Working through mutations in a nanobody against a DUF4258 domain-containing protein

The target is a DUF4258 domain-containing protein from Oceanithermus sp., possibly one domain of a longer chain.

Target sequence: MTRTVKIRYTKHALRRMRERKISKGQVALALREPDHLYRDMGLQVAERKTDRGNILRVYFREENGVETVVLVITVYRTRRWGKGRMKR

Starting nanobody, numbered sequentially along the chain shown: QVQLAESGGGLVQAGGSLRLSCAASGRTSDLGYMGWFRQAPGKERDFVAGIDLSLRIIYYADSVKGRFTITRDNYKNTLYLQMDSLKPEDTAVYYCKGLRLGPSPGPGGAVWGQGTLVTVSS

Folding the sequences together gives this model.
């Protein structure tokens, strides 16, 4: 059987999305088709270039449960790709 | 560095099945995402199916849900795409995409294979 991913949002994420006019479709696209993926502060981060040239940055994690659920913690637009810690 | 190589393409009649393989080689332990994309002649590259390897989250395009299944063999570092109930509209070059779950993206952070052709005849 093929499981369908469900995307859920924290109250904070929904507020940021409303304030910054970021749609659930844009978030879903970034999660499905990321341009960059890394870890930060115990979360996974997906980034995707937008049509306007900015980068949509989505902080998310797996939500524990019976079904596979992605919980979006926060999201915003930025001008620069995220930086992980560089090791030498 | 990671290299991706697709295989399994070919000519098949509508209603038939094919299984595509994407073998990853090189530094594969850092892979955090793998996905299948396709490009029909004269069209843009479209998403087909993808997997977040760390969280085991699988995504499908609406046009392939219920017909295509993505799976992975961790021991062989190989991603598969089982394509059932094929339609002429599925005709395209299929590409495998990989992303490292790494500290910095750099320009061109994705790794792509060279593609494998799938032709579905009516």
């Amino acid at each position: 059987m093929t499981r369908t991913v469900k995307i859920r949002y924290t109250k904070h994420a929904l507020r940021r999305m409303r304030e910054r006019k970021i749609s659930k479709g844009q978030v879903a696209l970034a999660l499905r088709e990321p341009d960059h993926l890394y870890r930060d502060m115990g979360l996974q981060v997906a980034e995707r270039k937008t049509d306007r040239g900015n980068i949509l940055r989505v902080y998310f994690r797996e939500e524990n449960g019976v079904e596979t659920v992605v919980l979006v913690i926060t999201v915003y637009r930025t001008r620069r790709w995220g930086k992980g810690r560089m090791k030498r | 560095q990671v290299q991706l190589a697709e295989s399994g393409g070919g000519l098949v009649q509508a209603g038939g099945s094919l299984r595509l393989s994407c073998a990853a080689s090189g530094r594969t332990s850092d892979l955090g995402y793998m996905g299948w994309f396709r490009q029909a002649p004269g069209k843009e590259r479209d998403f087909v199916a993808g997997i977040d390897l760390s969280l085991r989250i699988i995504y499908y395009a609406d046009s392939v849900k219920g017909r295509f299944t993505i799976t992975r063999d961790n021991y062989k570092n190989t991603l598969y795409l089982q394509m059932d109930s094929l339609k002429p509209e599925d005709t395209a070059v299929y590409y495998c995409k990989g992303l490292r779950l790494g500290p910095s993206p750099g320009p061109g952070g994705a790794v792509w294979g060279q593609g494998t052709l799938v032709t579905v005849s009516s």

Structures and binding outcomes alike are a model's computed estimates, not laboratory measurements.

Q: The first baseline is the starting nanobody. Describe the change in predicted affinity resulting from arginine in place of Pro103, in the CDR3 loop.

A: Predicted affinity rises, by a plain margin, and Arg103 is carried forward into the baseline. Before the mutation, the binder's Pro103 lies loosely against the target's Gly82, Lys83, Gly84 and Arg85. Afterwards, Arg103 makes only a light contact with the target's His36. Neither residue has a firm hold, so the contacts don't explain the gain. One cautious inference is that a stiff proline is not needed here, and that a long, charged side chain is tolerated at the edge of the interface.

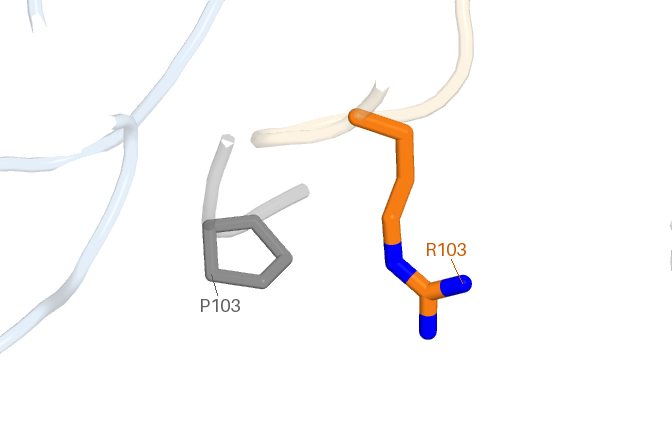
Arginine in place of Pro103, with the old side chain in gray and the new one in orange; target residues would be blue, but none is close enough to be drawn. Each close-up shows one of several predicted models, with close polar atoms joined by dashes; a bond that most other predictions lack is treated as absent in the text.

Q: Claim: the mutant with arginine in place of Ile58, in CDR2, is a better binder than the baseline. Agree or disagree?

A: Disagree; the two are predicted to bind about equally well, and the baseline keeps Ile58. That isoleucine has slight contact with the target's Arg3 and Val5, while the arginine has slight contact with Val5 alone. A greasy side chain has been swapped for a charged one with little consequence. The likely reason is that position 58 sits at the margin, where neither side chain is doing much of the binding.

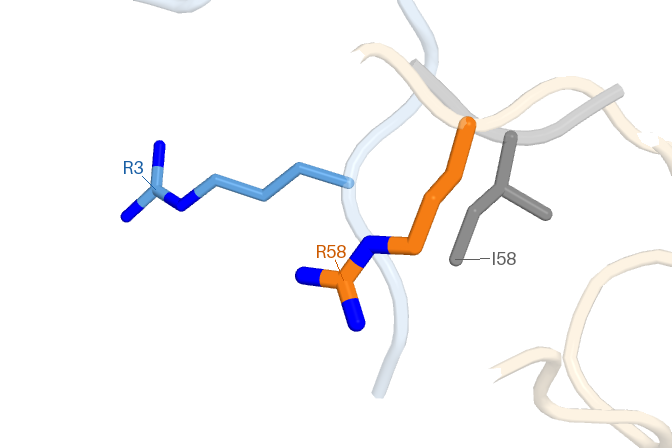
Arginine in place of Ile58, with the target's Arg3 drawn.

Q: Explain how tryptophan in place of Gly106, in CDR3, changes binding to the target.

A: It is predicted to erode binding severely, so Gly106 stays. In the baseline this glycine has no lasting contact with the target, which means no direct interaction is there to lose. With tryptophan, the model can't settle on a trustworthy placement of the binder, and no new contacts can be read. Size is the probable problem: glycine has no side chain beyond a hydrogen, tryptophan has the largest of all, and the loop may have no room for it.

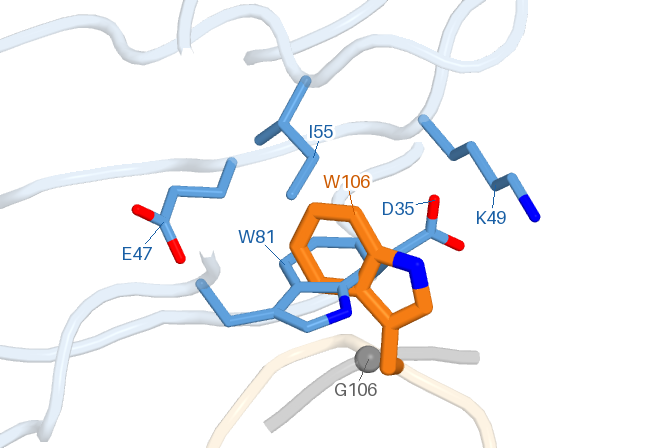
Tryptophan in place of Gly106, laid onto the earlier design's pose, with the target's Asp35, Glu47, Lys49, Ile55 and Trp81 drawn.

Q: Please excuse the basic question, but what does proline in place of Gly102, in CDR3, do to affinity for the target?

A: It is predicted to reduce it, and by a lot; the baseline is unchanged. Gly102 works through its backbone, which hydrogen-bonds to the backbone of the target's Leu37, on a strand. In the proline mutant the model finds no placement it can trust, so that bond can't be counted on. Proline has no backbone N–H and holds the chain stiffly, which probably makes it a poor choice where the loop's own backbone meets the target.

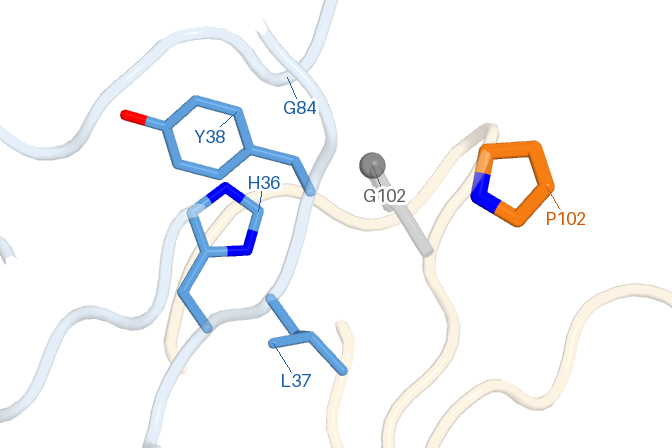
Proline in place of Gly102, laid onto the earlier design's pose, with the target's His36, Leu37, Tyr38 and Gly84 drawn.

Q: Describe the change in predicted affinity resulting from tryptophan in place of Ser104, in CDR3.

A: Predicted affinity falls steeply, and Ser104 remains in the baseline. The serine only grazes the target's His36, so its own contribution looks small. With tryptophan in its place, the model loses confidence in how the binder sits, and no replacement contacts can be described. Since little was there to lose, the likelier cause is what was added: a big, flat aromatic side chain that this part of the loop seems unable to accommodate against the target.

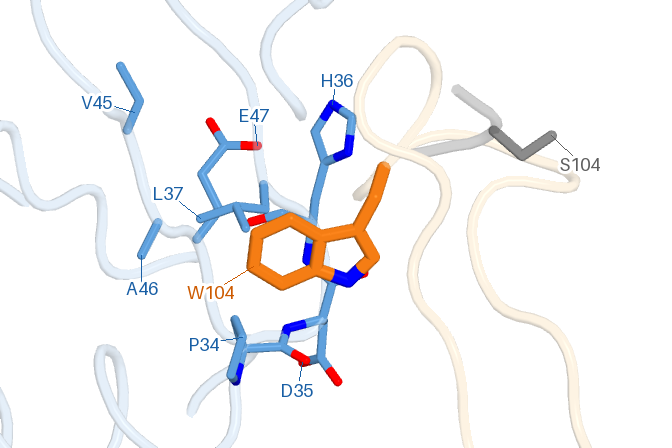
Tryptophan in place of Ser104, laid onto the earlier design's pose, with the target's Pro34, Asp35, His36, Leu37, Val45, Ala46 and Glu47 drawn.

Q: Claim: the mutant with proline in place of Leu101, in CDR3, is a better binder than the baseline. Agree or disagree?

A: Disagree; it is predicted to bind far worse, and Leu101 is kept. In the baseline, the leucine nestles against the target's Leu37 and Tyr38, two neighbors on a strand. The proline instead rests against Arg85 and Met86, near the target's far end. So contact is not missing, but it is made in a different place. A plausible reading is that the smaller, more rigid proline can't replace leucine's flexible, greasy side chain against that strand.

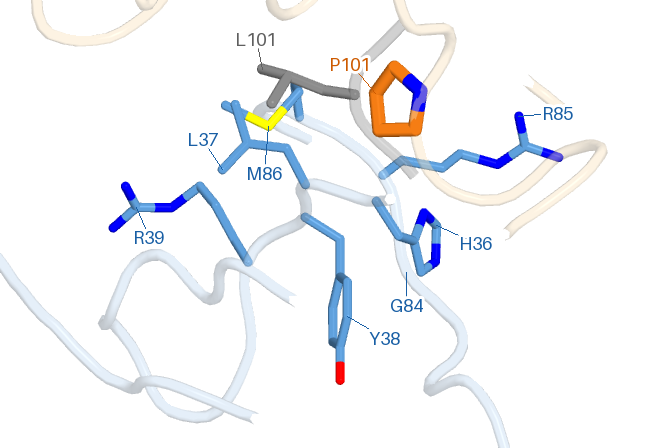
Proline in place of Leu101, with the target's His36, Leu37, Tyr38, Arg39, Gly84, Arg85 and Met86 drawn.

Q: Explain how alanine in place of Asp52, in CDR2, changes binding to the target.

A: It is predicted to erode binding heavily, so Asp52 stays. The aspartate lies lightly against the target's Leu37, Gln44 and Phe60. Alanine, with just a methyl group, has no lasting contact with any of them. Gln44 is polar, and the inference is that the binder needs a polar side chain facing it, one with enough reach to interact. Alanine offers neither polarity nor reach.

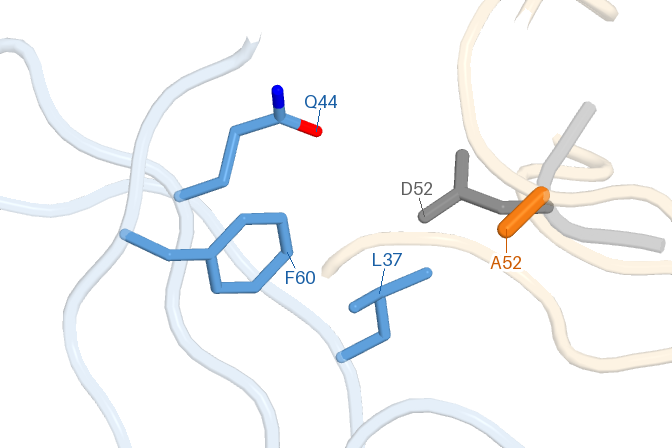
Alanine in place of Asp52, with the target's Leu37, Gln44 and Phe60 drawn.

Q: Please excuse the basic question, but what does histidine in place of Tyr59, in CDR2, do to affinity for the target?

A: It is predicted to reduce it, plainly though not drastically, and the baseline keeps Tyr59. Both side chains pack against the same three target residues: Val5, Leu31 and Arg32. The list of contacts therefore doesn't show the difference. The nature of the ring may: histidine's is smaller and more polar than tyrosine's, so it probably makes a weaker partner for the greasy Val5 and Leu31.

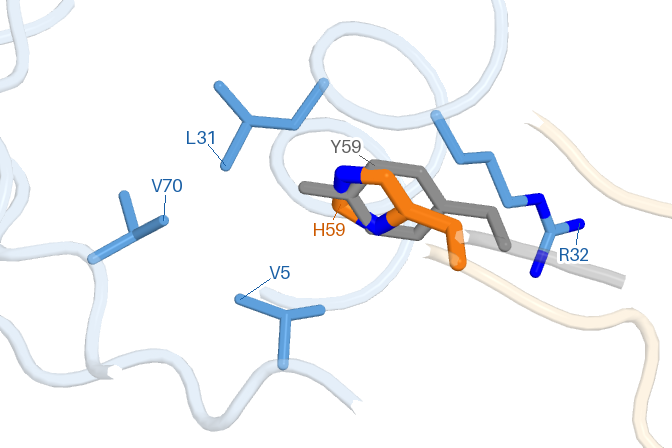
Histidine in place of Tyr59, with the target's Val5, Leu31, Arg32 and Val70 drawn.

Q: Describe the change in predicted affinity resulting from tyrosine in place of Ile57, in CDR2.

A: Predicted affinity falls sharply, and Ile57 is retained. The isoleucine sits snugly against the target's Val5, Thr68 and Val70, a mostly greasy patch of modest side chains. For the tyrosine mutant, the model gives no placement worth trusting, so its contacts can't be compared. The likely trouble is that tyrosine is larger and carries a polar hydroxyl, whereas the patch appears to suit a compact, purely greasy side chain.

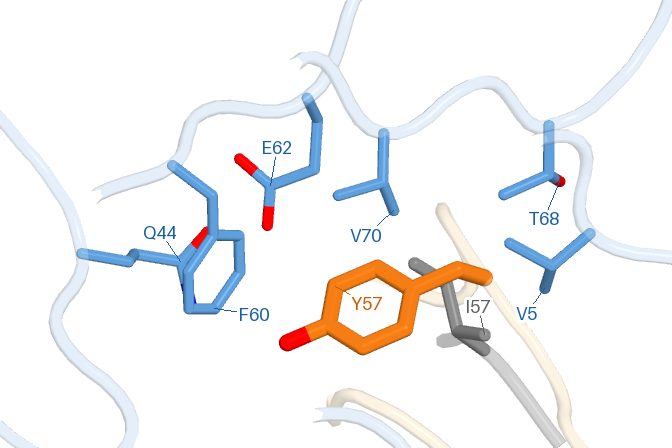
Tyrosine in place of Ile57, with the target's Val5, Gln44, Phe60, Glu62, Thr68 and Val70 drawn.

Q: Claim: the mutant with phenylalanine in place of Tyr59, in CDR2, is a better binder than the baseline. Agree or disagree?

A: Disagree; it's predicted to be about equal, and the baseline keeps Tyr59. Phenylalanine is tyrosine without the hydroxyl, and it packs on the same target residues, Val5, Leu31 and Arg32. Losing the hydroxyl costs nothing noticeable, so the greasy aromatic ring is probably what matters. That agrees with the histidine mutant, whose smaller, more polar ring is predicted to do worse in the same spot.

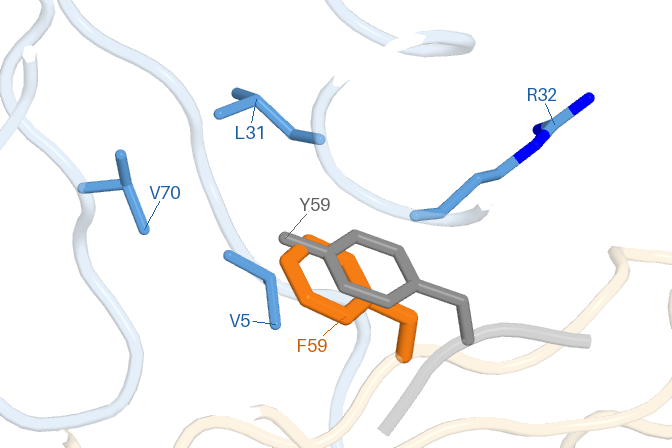
Phenylalanine in place of Tyr59, with the target's Val5, Leu31, Arg32 and Val70 drawn.

Q: Explain how arginine in place of Gly32, in CDR1, changes binding to the target.

A: It is predicted to erode binding badly, so Gly32 stays. The glycine comes just close enough to meet the target's Leu37. With arginine there, the model no longer finds a dependable placement for the binder. Glycine takes up almost no space, and the probable reason for the loss is that a long, charged side chain is forced into a tight spot beside a greasy residue.

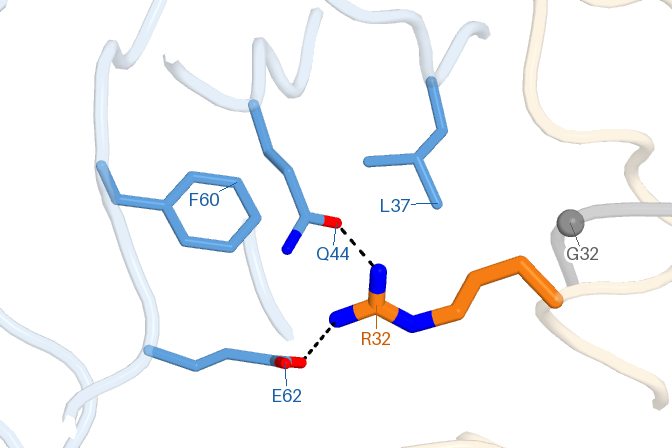
Arginine in place of Gly32, with the target's Leu37, Gln44, Phe60 and Glu62 drawn.

Q: Please excuse the basic question, but what does glycine in place of Asp52, in CDR2, do to affinity for the target?

A: It is predicted to reduce it, plainly, though less severely than alanine does, and Asp52 stays. The light contacts with the target's Leu37, Gln44 and Phe60 disappear. Nearby, the binder's Ile57 gains packing on Glu62, while Leu55 loses its packing on Phe60. As with alanine, the likely cost is the missing polar side chain opposite Gln44. The contacts don't settle why glycine is the milder of the two.

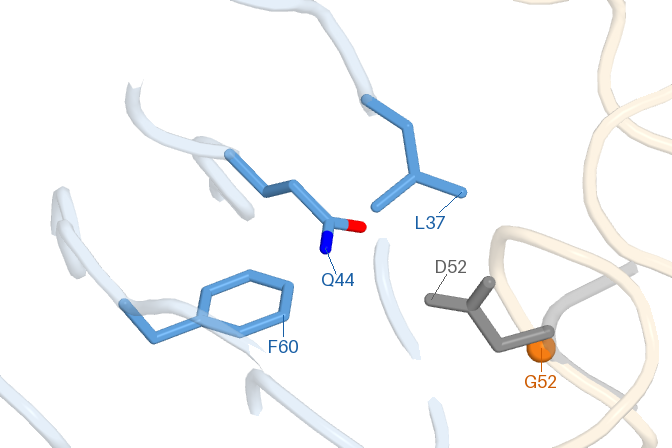
Glycine in place of Asp52, with the target's Leu37, Gln44 and Phe60 drawn.

Q: Describe the change in predicted affinity resulting from valine in place of Tyr59, in CDR2.

A: Predicted affinity falls a long way, and Tyr59 is kept. The tyrosine's packing on the target's Val5, Leu31 and Arg32 has no reliable counterpart, because the model can't place this mutant with confidence. Valine is greasy but small and has no ring. Set beside the phenylalanine and histidine mutants, this suggests that greasiness alone is not enough: the position seems to want a large aromatic ring as well.

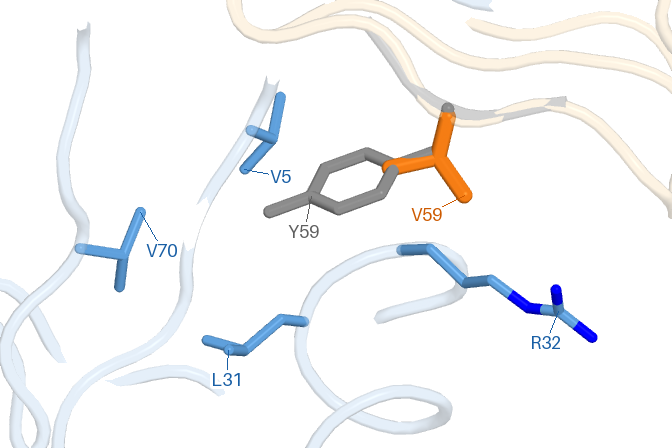
Valine in place of Tyr59, laid onto the earlier design's pose, with the target's Val5, Leu31, Arg32 and Val70 drawn.

Q: Claim: the mutant with asparagine in place of Asp52, in CDR2, is a better binder than the baseline. Agree or disagree?

A: Agree, it is predicted to bind better, by a plain margin, and Asn52 joins Arg103 in the baseline. Where the aspartate had only light contacts, the asparagine hydrogen-bonds to the target's Gln44. Around it, the binder's Ser54 also gains a hydrogen bond to Gln44, Leu99 gains packing on His36, and Leu101 gains packing on Gln44. Asparagine is about the size of aspartate but uncharged, and its amide is probably a better match for the similar amide of Gln44.

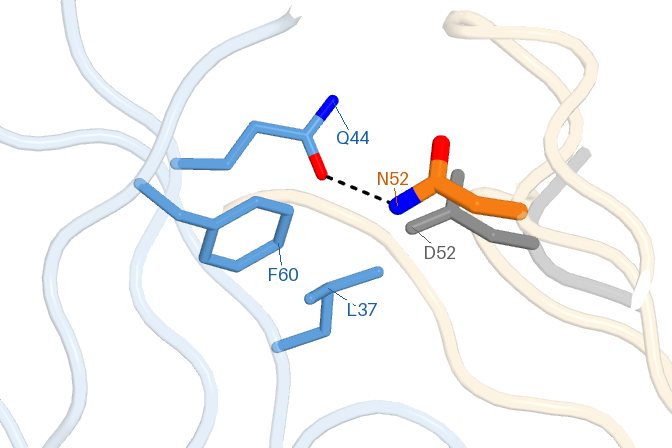
Asparagine in place of Asp52, with the target's Leu37, Gln44 and Phe60 drawn.

Q: Explain how alanine in place of Gly106, in CDR3, changes binding to the target.

A: It is predicted to boost binding, again plainly, and Ala106 is carried forward alongside Arg103 and Asn52. Before and after, the residue merely skims the target's His36, so the contacts don't account for the gain. Alanine adds only a methyl group and makes the chain somewhat less flexible than glycine does, which may help the loop hold its shape. The tryptophan mutant suggests that any such benefit depends on the side chain staying small.

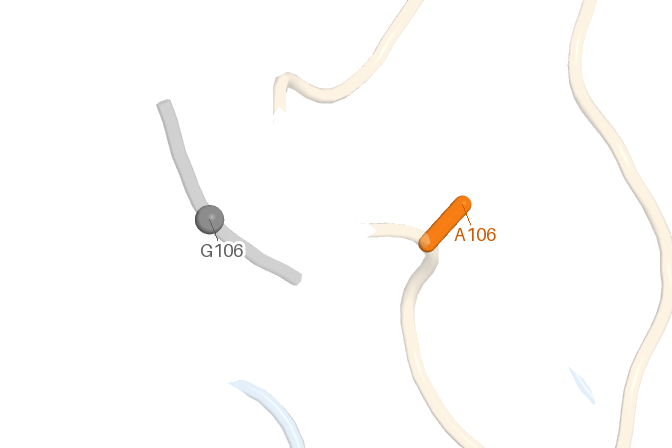
Alanine in place of Gly106, with no target residue close enough to be drawn.

Q: Please excuse the basic question, but what does glutamate in place of Leu55, in CDR2, do to affinity for the target?

A: It is predicted to reduce it, plainly, so Leu55 stays. The leucine packs on the target's Gln44, Phe60 and Glu62. The glutamate gains hydrogen bonds, one to Gln44 and one from its side chain to the backbone of Glu62, but it gives up the packing on Phe60 and brings its negative charge close to that of Glu62. The likely balance is that the repulsion and the lost greasy contact outweigh the new hydrogen bonds.

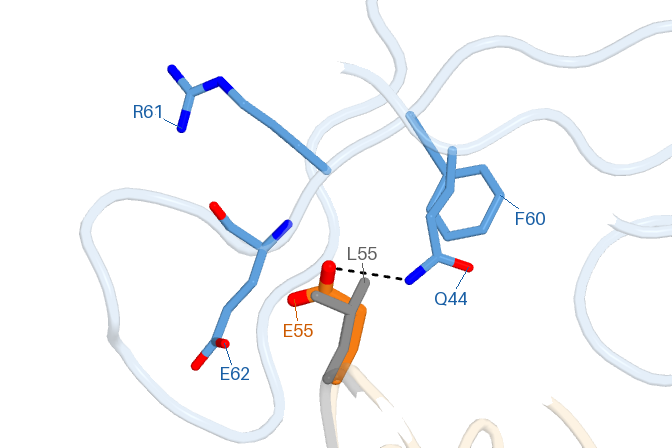
Glutamate in place of Leu55, with the target's Gln44, Phe60, Arg61 and Glu62 drawn.

The overall best is the last baseline, which carries Arg103, Asn52 and Ala106 and is predicted to bind far better than the starting nanobody.

Final sequence: QVQLAESGGGLVQAGGSLRLSCAASGRTSDLGYMGWFRQAPGKERDFVAGINLSLRIIYYADSVKGRFTITRDNYKNTLYLQMDSLKPEDTAVYYCKGLRLGRSPAPGGAVWGQGTLVTVSS

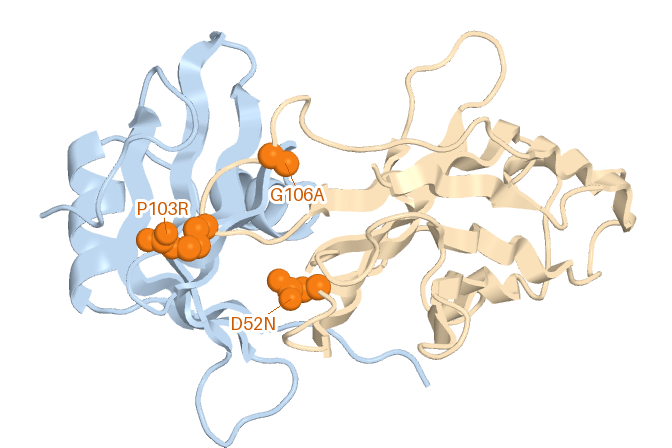
The whole final complex, with the target in pale blue, the binder in pale orange and the side chains that differ from the start as orange spheres.

What does this target want from a binder? In CDR2, the predictions favor a large, greasy aromatic ring at position 59 against Val5, Leu31 and Arg32: tyrosine and phenylalanine serve equally, histidine is weaker and valine much weaker. Position 57 favors isoleucine over tyrosine beside Val5 and Val70, and position 55 favors greasy leucine over glutamate, which lies near the target's negative Glu62. Position 52 favors a polar side chain facing Gln44, with asparagine ahead of aspartate, and both ahead of glycine and alanine.

In CDR3, the predictions favor leucine at 101 against the strand around Leu37 and Tyr38, and glycine at 102, where the backbone itself bonds to that strand. Proline is predicted to do great harm at either position. Bulk is also best avoided where the binder is small and close: tryptophan at 104 or 106, and arginine at 32 in CDR1, are all predicted to be very costly, although alanine at 106 helps. Position 58 tolerates either isoleucine or arginine. The gains from Arg103 and Ala106 are predicted with no clear explanation in the contacts, so they are safer to reuse in this binder than to turn into general rules.